The starting design is a 64-residue helical minibinder aimed at VirB7, a putative type IV secretion system lipoprotein from the Bacteroidota/Chlorobiota group.

Target sequence: MKRIIPAIFLMLLLTGCSRDLKAVYSNENGSPVKQGGAKPFTFEVYSELEIVKIRTYHWNDGKGSPAGDIILVGADGKERRRWNAEAKTGRNGVASAIWEAETGIILKPGRYSVKTSDDRTWSYNEASLGAGFTSIYTQK

Starting design: MSYSEEEKRERRAEYLAYRNPFKDAIETGDVSGLTEREREVAERLIEFKEYVEEEDPEQLHLLN

Folding the sequences together gives this model.
Amino acid sequence: MKRIIPAIFLMLLLTGCSRDLKAVYSNENGSPVKQGGAKPFTFEVYSELEIVKIRTYHWNDGKGSPAGDIILVGADGKERRRWNAEAKTGRNGVASAIWEAETGIILKPGRYSVKTSDDRTWSYNEASLGAGFTSIYTQK
Amino acid sequence: MSYSEEEKRERRAEYLAYRNPFKDAIETGDVSGLTEREREVAERLIEFKEYVEEEDPEQLHLLN
């Protein structure tokens, strides 16, 4: 039977959809990073927002960090969602320097924080006021 | 306007976090379509960017 081509092409088309993301929040910056105790990243949502990916940076002095969890916390300090992150290679080739979660949730207006299960390897600097480097993406 | 060193750090961190959702307001200076709460944030971002451009230009690269 030579009619099994459609599934392969569908998977390739789905891969193309991830190219339409934009970072709606990001505290990443070009200044040197530190490790050893990042604070949560706090942000405010002003109108209903679908978020599709959260990325945290874990350079950890070039050692990376085995992926743990990315956690979304509400204004009351309670966990709203928790994802098992996938590790990705960082921009300079450091394995597991990036944690990613496919989130696919809709946030109502309000204040939220991102936490990770390993704040010691989570990169931060003075420009982020000690908050861990986080990028949050929406669909274009 | 002048800022203490602590205020500059706070305003820079806020700018980095919110520059994307307020990109159009920052680029045009137009806050007329924003709610009161959004306008308060956007005006702080605009004010801080203008401060850096005029009074502290060596820090401008930190806003990108």

The binder's first helix lies across the target's strands around Ala23 to Tyr25 and Phe41 to Glu44, and reaches its Glu126 to Leu129 stretch. The second helix meets target Glu44 and Tyr46. Every structure and outcome here is a computed prediction, not a measurement. Each round alters the baseline, the best design so far; changed residues always belong to the binder, and their contact partners to the target.

Problem: Tyr18 rests against target Tyr25, Phe43 and Tyr46 and hydrogen-bonds to the backbone of Glu44. What does p.Tyr18Trp do?

Solution: It comes out behind in the prediction, with no reliable placement on the target. Tryptophan is aromatic too, but it is bulkier and lacks the hydroxyl that probably makes that bond.

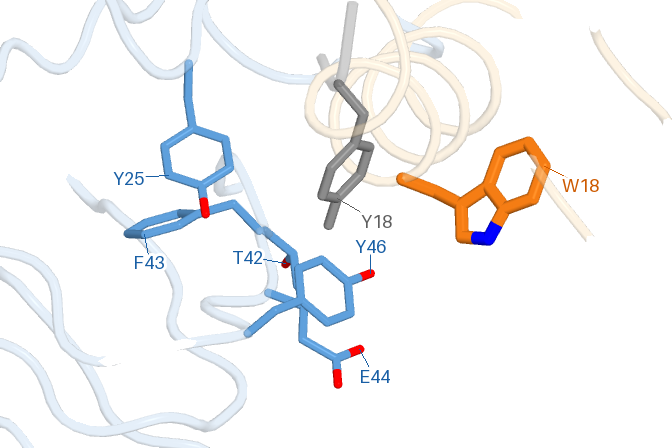
p.Tyr18Trp overlaid on the earlier pose near Tyr25, Phe43, Glu44 and Tyr46, with the old side chain gray, the new orange and target residues blue. Here and below, any dashes link polar atoms that lie close in one sampled model; the text counts only contacts that most of the models share.

Problem: Asn20 touches target Ala23 and Val24 and bonds to the Ala23 backbone. What if p.Asn20Ile joins p.Tyr18Trp in its aromatic surroundings?

Solution: The pair falls behind the baseline, and its pose is uncertain. Isoleucine has no hydrogen-bonding side chain, but the tryptophan alone could account for the setback.

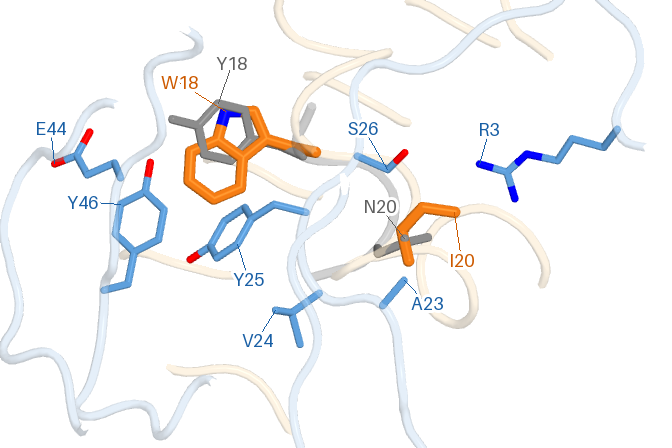
p.Tyr18Trp and p.Asn20Ile near target Ala23, Val24, Tyr25 and Tyr46.

Problem: Leu16 contacts target Asn29 and Ala127, Arg19 grazes Ser26 and Glu28, and Arg37 touches Tyr46 and forms a salt bridge with Glu44. How do p.Leu16Tyr, p.Arg19Gln and p.Arg37Tyr fare together?

Solution: The prediction puts them behind, without a dependable pose. Losing two positive charges beside target glutamates may hurt, though the three effects cannot be separated.

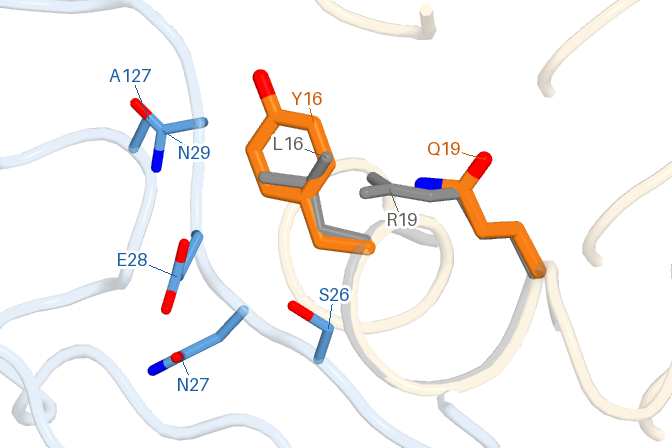
p.Leu16Tyr and p.Arg19Gln near target Ser26, Glu28, Asn29 and Ala127.

Problem: Tyr18 and Arg37 both reach target Glu44 and Tyr46. What follows from p.Tyr18Leu with p.Arg37Tyr?

Solution: This variant comes out behind and cannot be placed with confidence. It gives up the chemistry for both polar links to Glu44, a plausible cause.

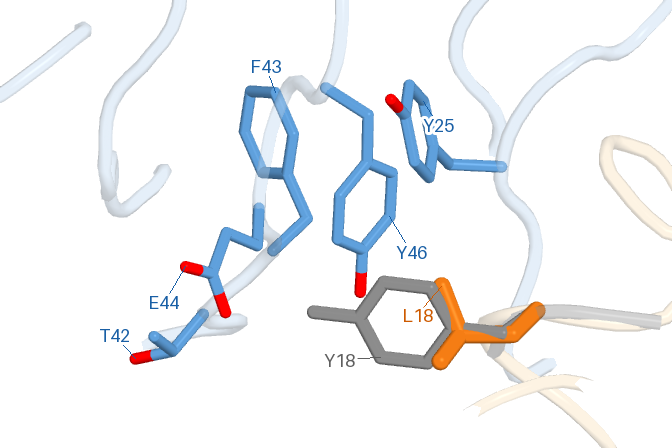
p.Tyr18Leu near target Tyr25, Phe43, Glu44 and Tyr46.

Problem: Ala13 sits against target Leu129, and Tyr18 among the target's rings. What about p.Ala13Val and p.Tyr18Val?

Solution: The baseline stays ahead, and the variant's position is unresolved. Valine is a poor helix former and probably too short to replace tyrosine, but either change could contribute.

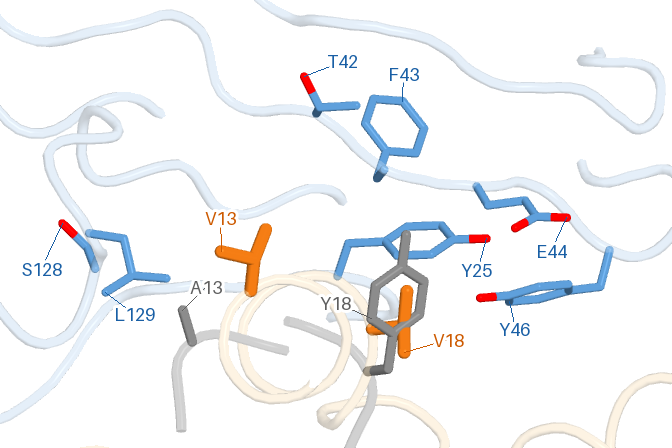
p.Ala13Val and p.Tyr18Val near target Tyr25, Tyr46 and Leu129.

Problem: Arg12 touches target Ala127, Ala13 touches Leu129, and Asn20 bonds to the Ala23 backbone. Where do p.Arg12Tyr, p.Ala13Asn and p.Asn20Leu land?

Solution: They land behind in the prediction. With three contact sites altered and no trustworthy pose, the cause remains open.

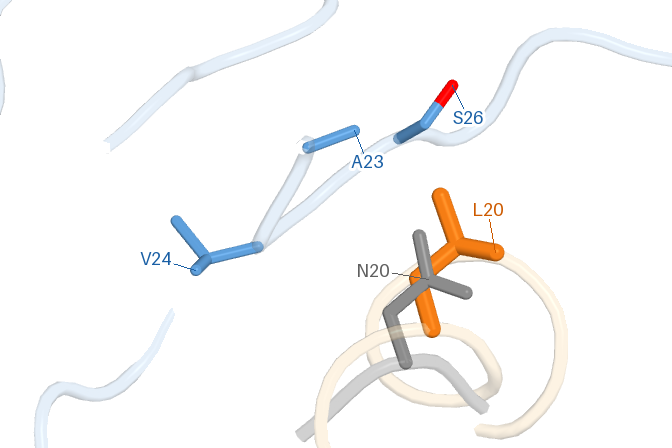
p.Asn20Leu beside target Ala23, Val24 and Ser26.

Problem: Pro21, in the first helix, leans on target Tyr25. What is the effect of p.Pro21Gln?

Solution: It comes out far ahead in the prediction and becomes the baseline. Gln21 lies against target Val24, and binder Ala17 gains a backbone-to-backbone hydrogen bond with target Ser26. Proline has a constrained backbone and no amide hydrogen, so removing it may let this segment settle against the target's strand.

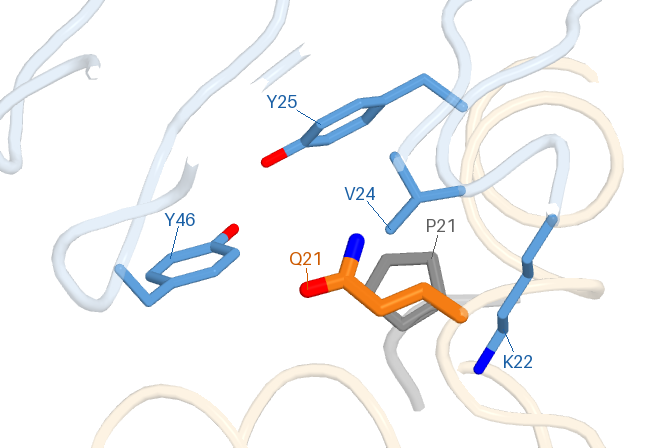
p.Pro21Gln near target Val24, Tyr25 and Tyr46.

Problem: Besides its backbone bond to target Ser26, Ala17 contacts Phe41. What happens with p.Ala17Tyr?

Solution: The design drops far behind, and no convincing pose emerges. Where two backbones approach so closely, there is probably room for a methyl group but not a ring.

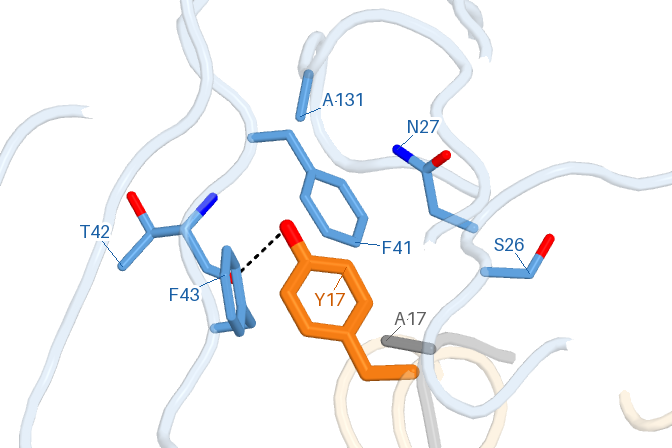
p.Ala17Tyr near target Ser26, Phe41 and Phe43.

Problem: Asn20 bonds to the target's Ala23 backbone, Gln21 touches Val24, and Glu38 touches Tyr46. How does the trio p.Asn20Tyr, p.Gln21Glu and p.Glu38Tyr compare?

Solution: It comes out far behind, with its placement in doubt. A partly buried charge at 21 or crowding at 38 could be responsible, but no change is isolated.

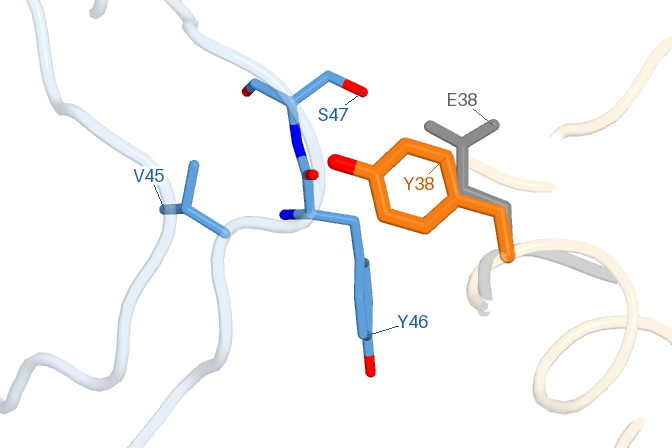
p.Glu38Tyr overlaid on the earlier pose near target Val45, Tyr46 and Ser47.

Problem: In this baseline, Arg19 hydrogen-bonds to the backbone of target Ser26 and Glu28. What does p.Arg19Gln do alone?

Solution: The prediction leaves it far behind. Gln19 keeps no lasting contact, and a new bond from binder Glu38 to target Ser47 does not compensate. Arginine's long reach and multiple donors likely let it bridge two backbone carbonyls where glutamine cannot.

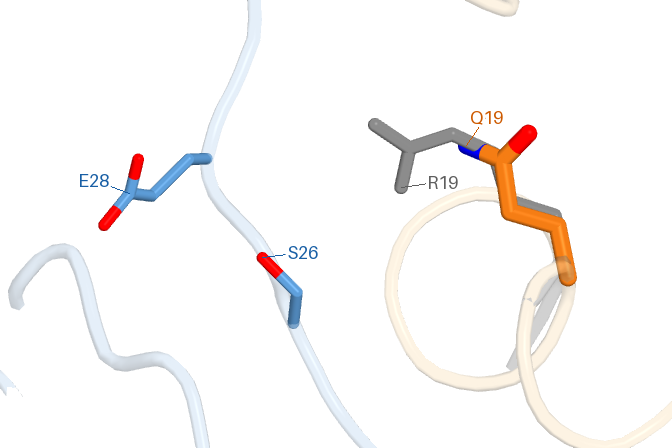
p.Arg19Gln beside target Ser26 and Glu28.

Problem: Ala13 meets target Leu129, Asn20 the Ala23 backbone, and Gln21 meets Val24. What comes of p.Ala13Glu, p.Asn20Tyr and p.Gln21Phe?

Solution: They come out about level, so the baseline stays. Glu13 touches target Ser128 and Leu129, while Tyr20 trades the hydrogen bond for packing against Ala23, Val24 and Ser26. Phe21 bonds backbone to backbone with Val24 and also reaches Tyr25 and Tyr46. The added packing may be offset by the lost bond and by binder Arg37 now lying near the like-charged target Arg111.

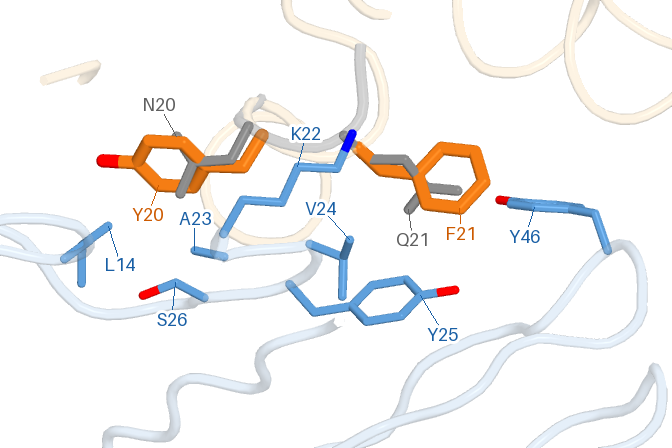
p.Asn20Tyr and p.Gln21Phe near target Ala23, Val24, Tyr25, Ser26 and Tyr46.

Problem: Tyr18 contacts target Tyr25, Tyr46 and the Glu44 backbone, Arg19 holds Ser26 and Glu28, and Leu62 brushes Ser31. What about p.Tyr18Phe, p.Arg19Gln and p.Leu62Gln?

Solution: This combination finishes far behind in the prediction. Phe18 lies against target Tyr25 and Phe43 without the Glu44 bond, neither new glutamine holds a contact, and binder Gln21 picks up Tyr25. Since p.Arg19Gln is very costly alone, the other changes cannot be judged here.

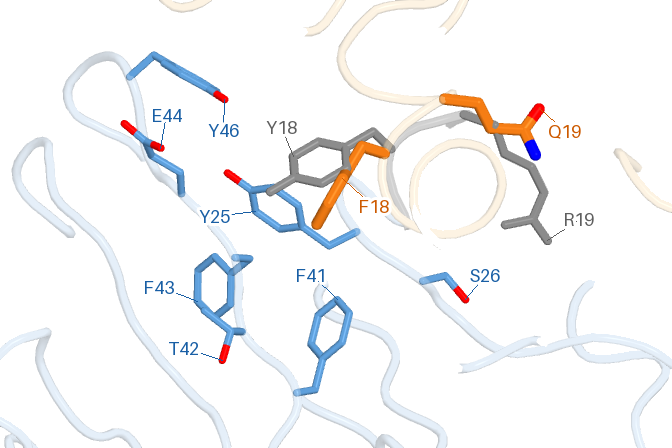
p.Tyr18Phe and p.Arg19Gln near target Tyr25, Ser26, Phe43 and Glu44.

Problem: Arg12 now only skims target Ala127, while Tyr18 and Arg19 make their bonds to the target backbone. How do p.Arg12Lys, p.Tyr18Arg and p.Arg19Lys perform?

Solution: Far behind is where they come out, with no credible pose. Lysine keeps arginine's charge but not its forked donor group, and Arg18 brings a charge to an aromatic patch; either might matter.

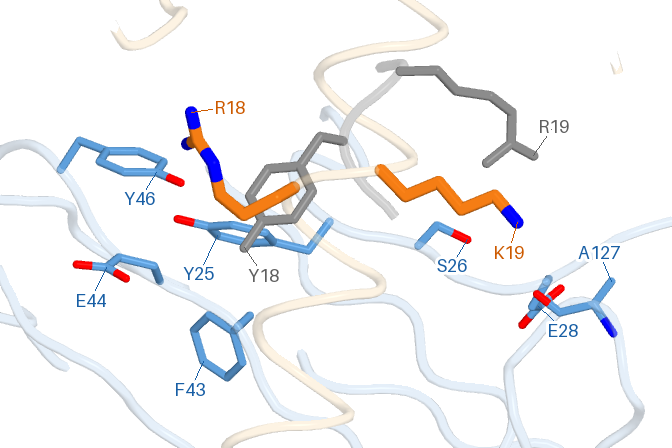
p.Tyr18Arg and p.Arg19Lys overlaid on the earlier pose near target Tyr25, Ser26, Glu28 and Tyr46.

Problem: Glu10 lightly touches target Leu129, and Glu38 rests on Tyr46. What do p.Glu10Val and p.Glu38Ala bring?

Solution: The pair comes out ahead in the prediction and is carried forward. Val10 and Ala38 keep those same contacts, and binder Gln21 gains a hydrogen bond to the target's Val24 backbone. Shedding two negative charges beside largely nonpolar side chains may help, though neither change can be credited alone.

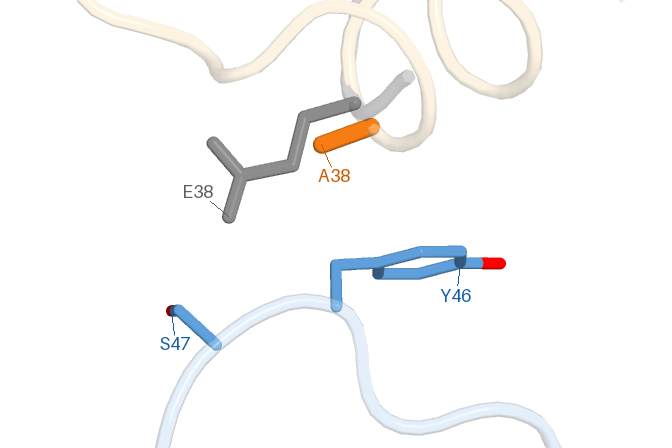
p.Glu38Ala beside target Tyr46 and Ser47.

Problem: Ser4 sits in a loop near the binder's start, with no regular target contact. What does p.Ser4Thr do?

Solution: The prediction is essentially unchanged, and serine stays. Thr4 also stays clear of the target, as expected for a conservative swap outside the interface.

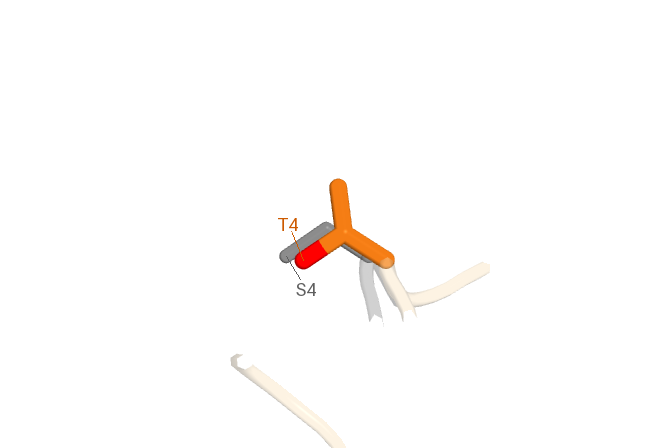
p.Ser4Thr, with no target residue close enough to draw.

Problem: Glu50, in the second helix, has no lasting partner on the target. What follows from the charge reversal p.Glu50Lys?

Solution: It comes out roughly even and is not kept. Lys50 finds no partner either. Binder Arg9 loses its contact with target Glu126, apparently at little cost.

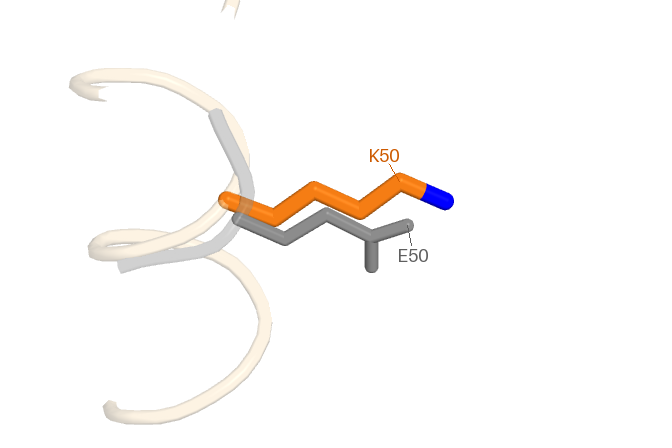
p.Glu50Lys, with no target residue close enough to draw.

Problem: Binder Lys23, Glu50 and His61 all lack steady target contacts. How do p.Lys23Arg, p.Glu50Lys and p.His61Glu fare together?

Solution: The prediction puts them ahead, and all three enter the baseline. None engages the target, although binder Ala13 now touches target Ser128 and binder Leu62 touches Asn29. The changed residues' contacts do not explain the gain, which may reflect a subtle shift in the binder's shape.

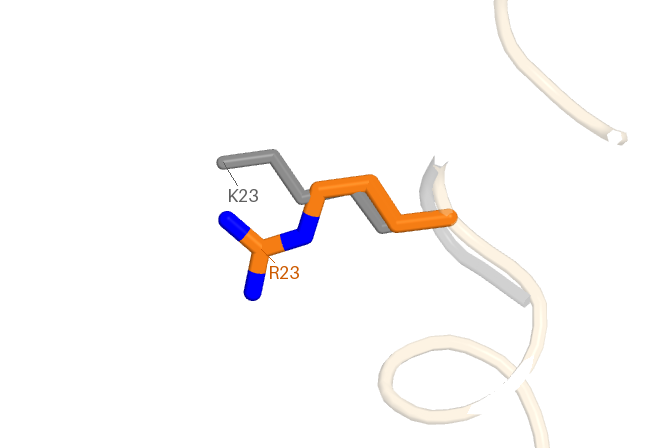
p.Lys23Arg, with no target residue close enough to draw.

Problem: Tyr18 still lies against target Tyr25 and Tyr46 and bonds to the Glu44 backbone. What does p.Tyr18Phe do by itself?

Solution: It comes out far behind in the prediction, and the pose becomes unreliable. Only the hydroxyl is removed, which suggests that this group anchors the ring through the Glu44 bond.

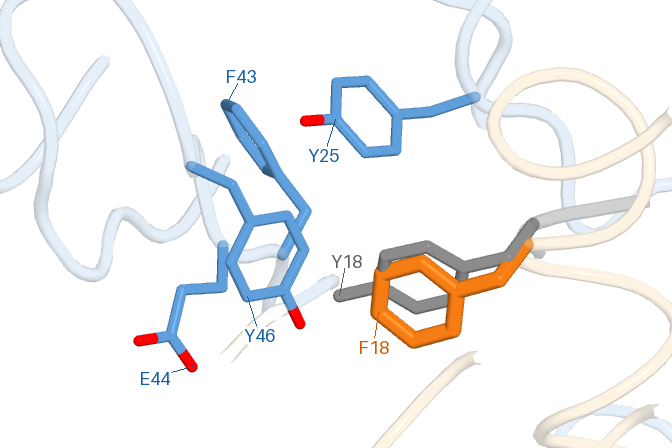
p.Tyr18Phe near target Tyr25, Phe43, Glu44 and Tyr46.

Problem: Arg9 contacts target Glu126, and Leu16 contacts Asn29 and Ala127. What results from p.Arg9Ala with p.Leu16Phe?

Solution: The variant falls behind the baseline. Ala9 only grazes target Leu129, Phe16 adds Asn27 to leucine's partners, and binder Leu62 loses Asn29. The larger ring may disturb that loop, or the arginine may be missed, although its contact lapsed earlier with little effect.

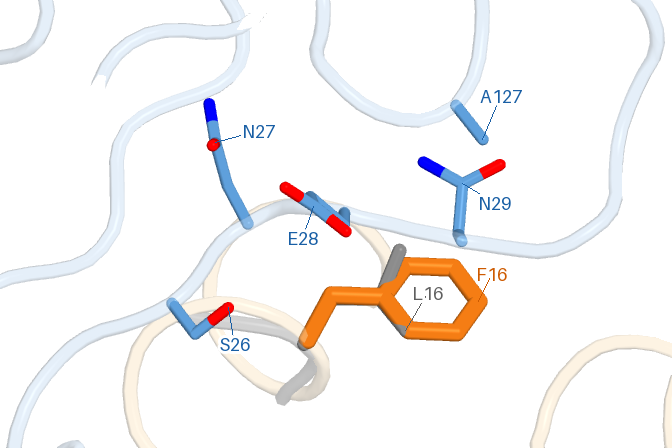
p.Leu16Phe near target Asn27, Asn29 and Ala127.

The best design overall carries p.Glu10Val, p.Pro21Gln, p.Lys23Arg, p.Glu38Ala, p.Glu50Lys and p.His61Glu. It comes out far ahead of the start, with a confidently predicted interface.

Final design: MSYSEEEKRVRRAEYLAYRNQFRDAIETGDVSGLTERAREVAERLIEFKKYVEEEDPEQLELLN

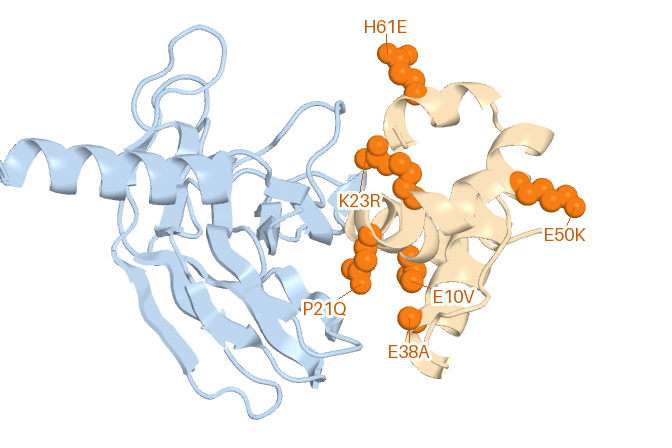
The final complex, with the target pale blue, the binder pale orange and side chains that differ from the start as orange spheres.

For this target, the predictions favor a binder that hydrogen-bonds to the exposed backbone through positions 17 to 21. They favor a small alanine at 17, close to target Ser26 and Phe41; tyrosine at 18, with its ring against Tyr25 and Tyr46 and its bond to Glu44; and arginine at 19, bridging Ser26 and Glu28. At 21, glutamine beside target Val24 gives the largest predicted gain. Positions 20 and 21 have some latitude, since tyrosine and phenylalanine there hold level within a combined change.

Around this core, the favored design surrounds target Tyr46 with binder Phe22, Arg37, Ala38 and Val41, and pairs Arg37 with target Glu44. Binder Arg9, Arg12, Ala13 and Leu16 cover the target's Glu126 to Leu129 stretch, and Leu16 and Leu62 meet its Asn29. Evidence for these supporting positions is weaker, as they are changed only in combination or not at all.

The predictions argue against proline at 21, a bulky ring at 17, replacing Tyr18 even with another aromatic, and swapping Arg19 for glutamine. Extra packing alone does not reliably improve a design here; keeping the hydrogen bonds to the target's backbone appears to matter more.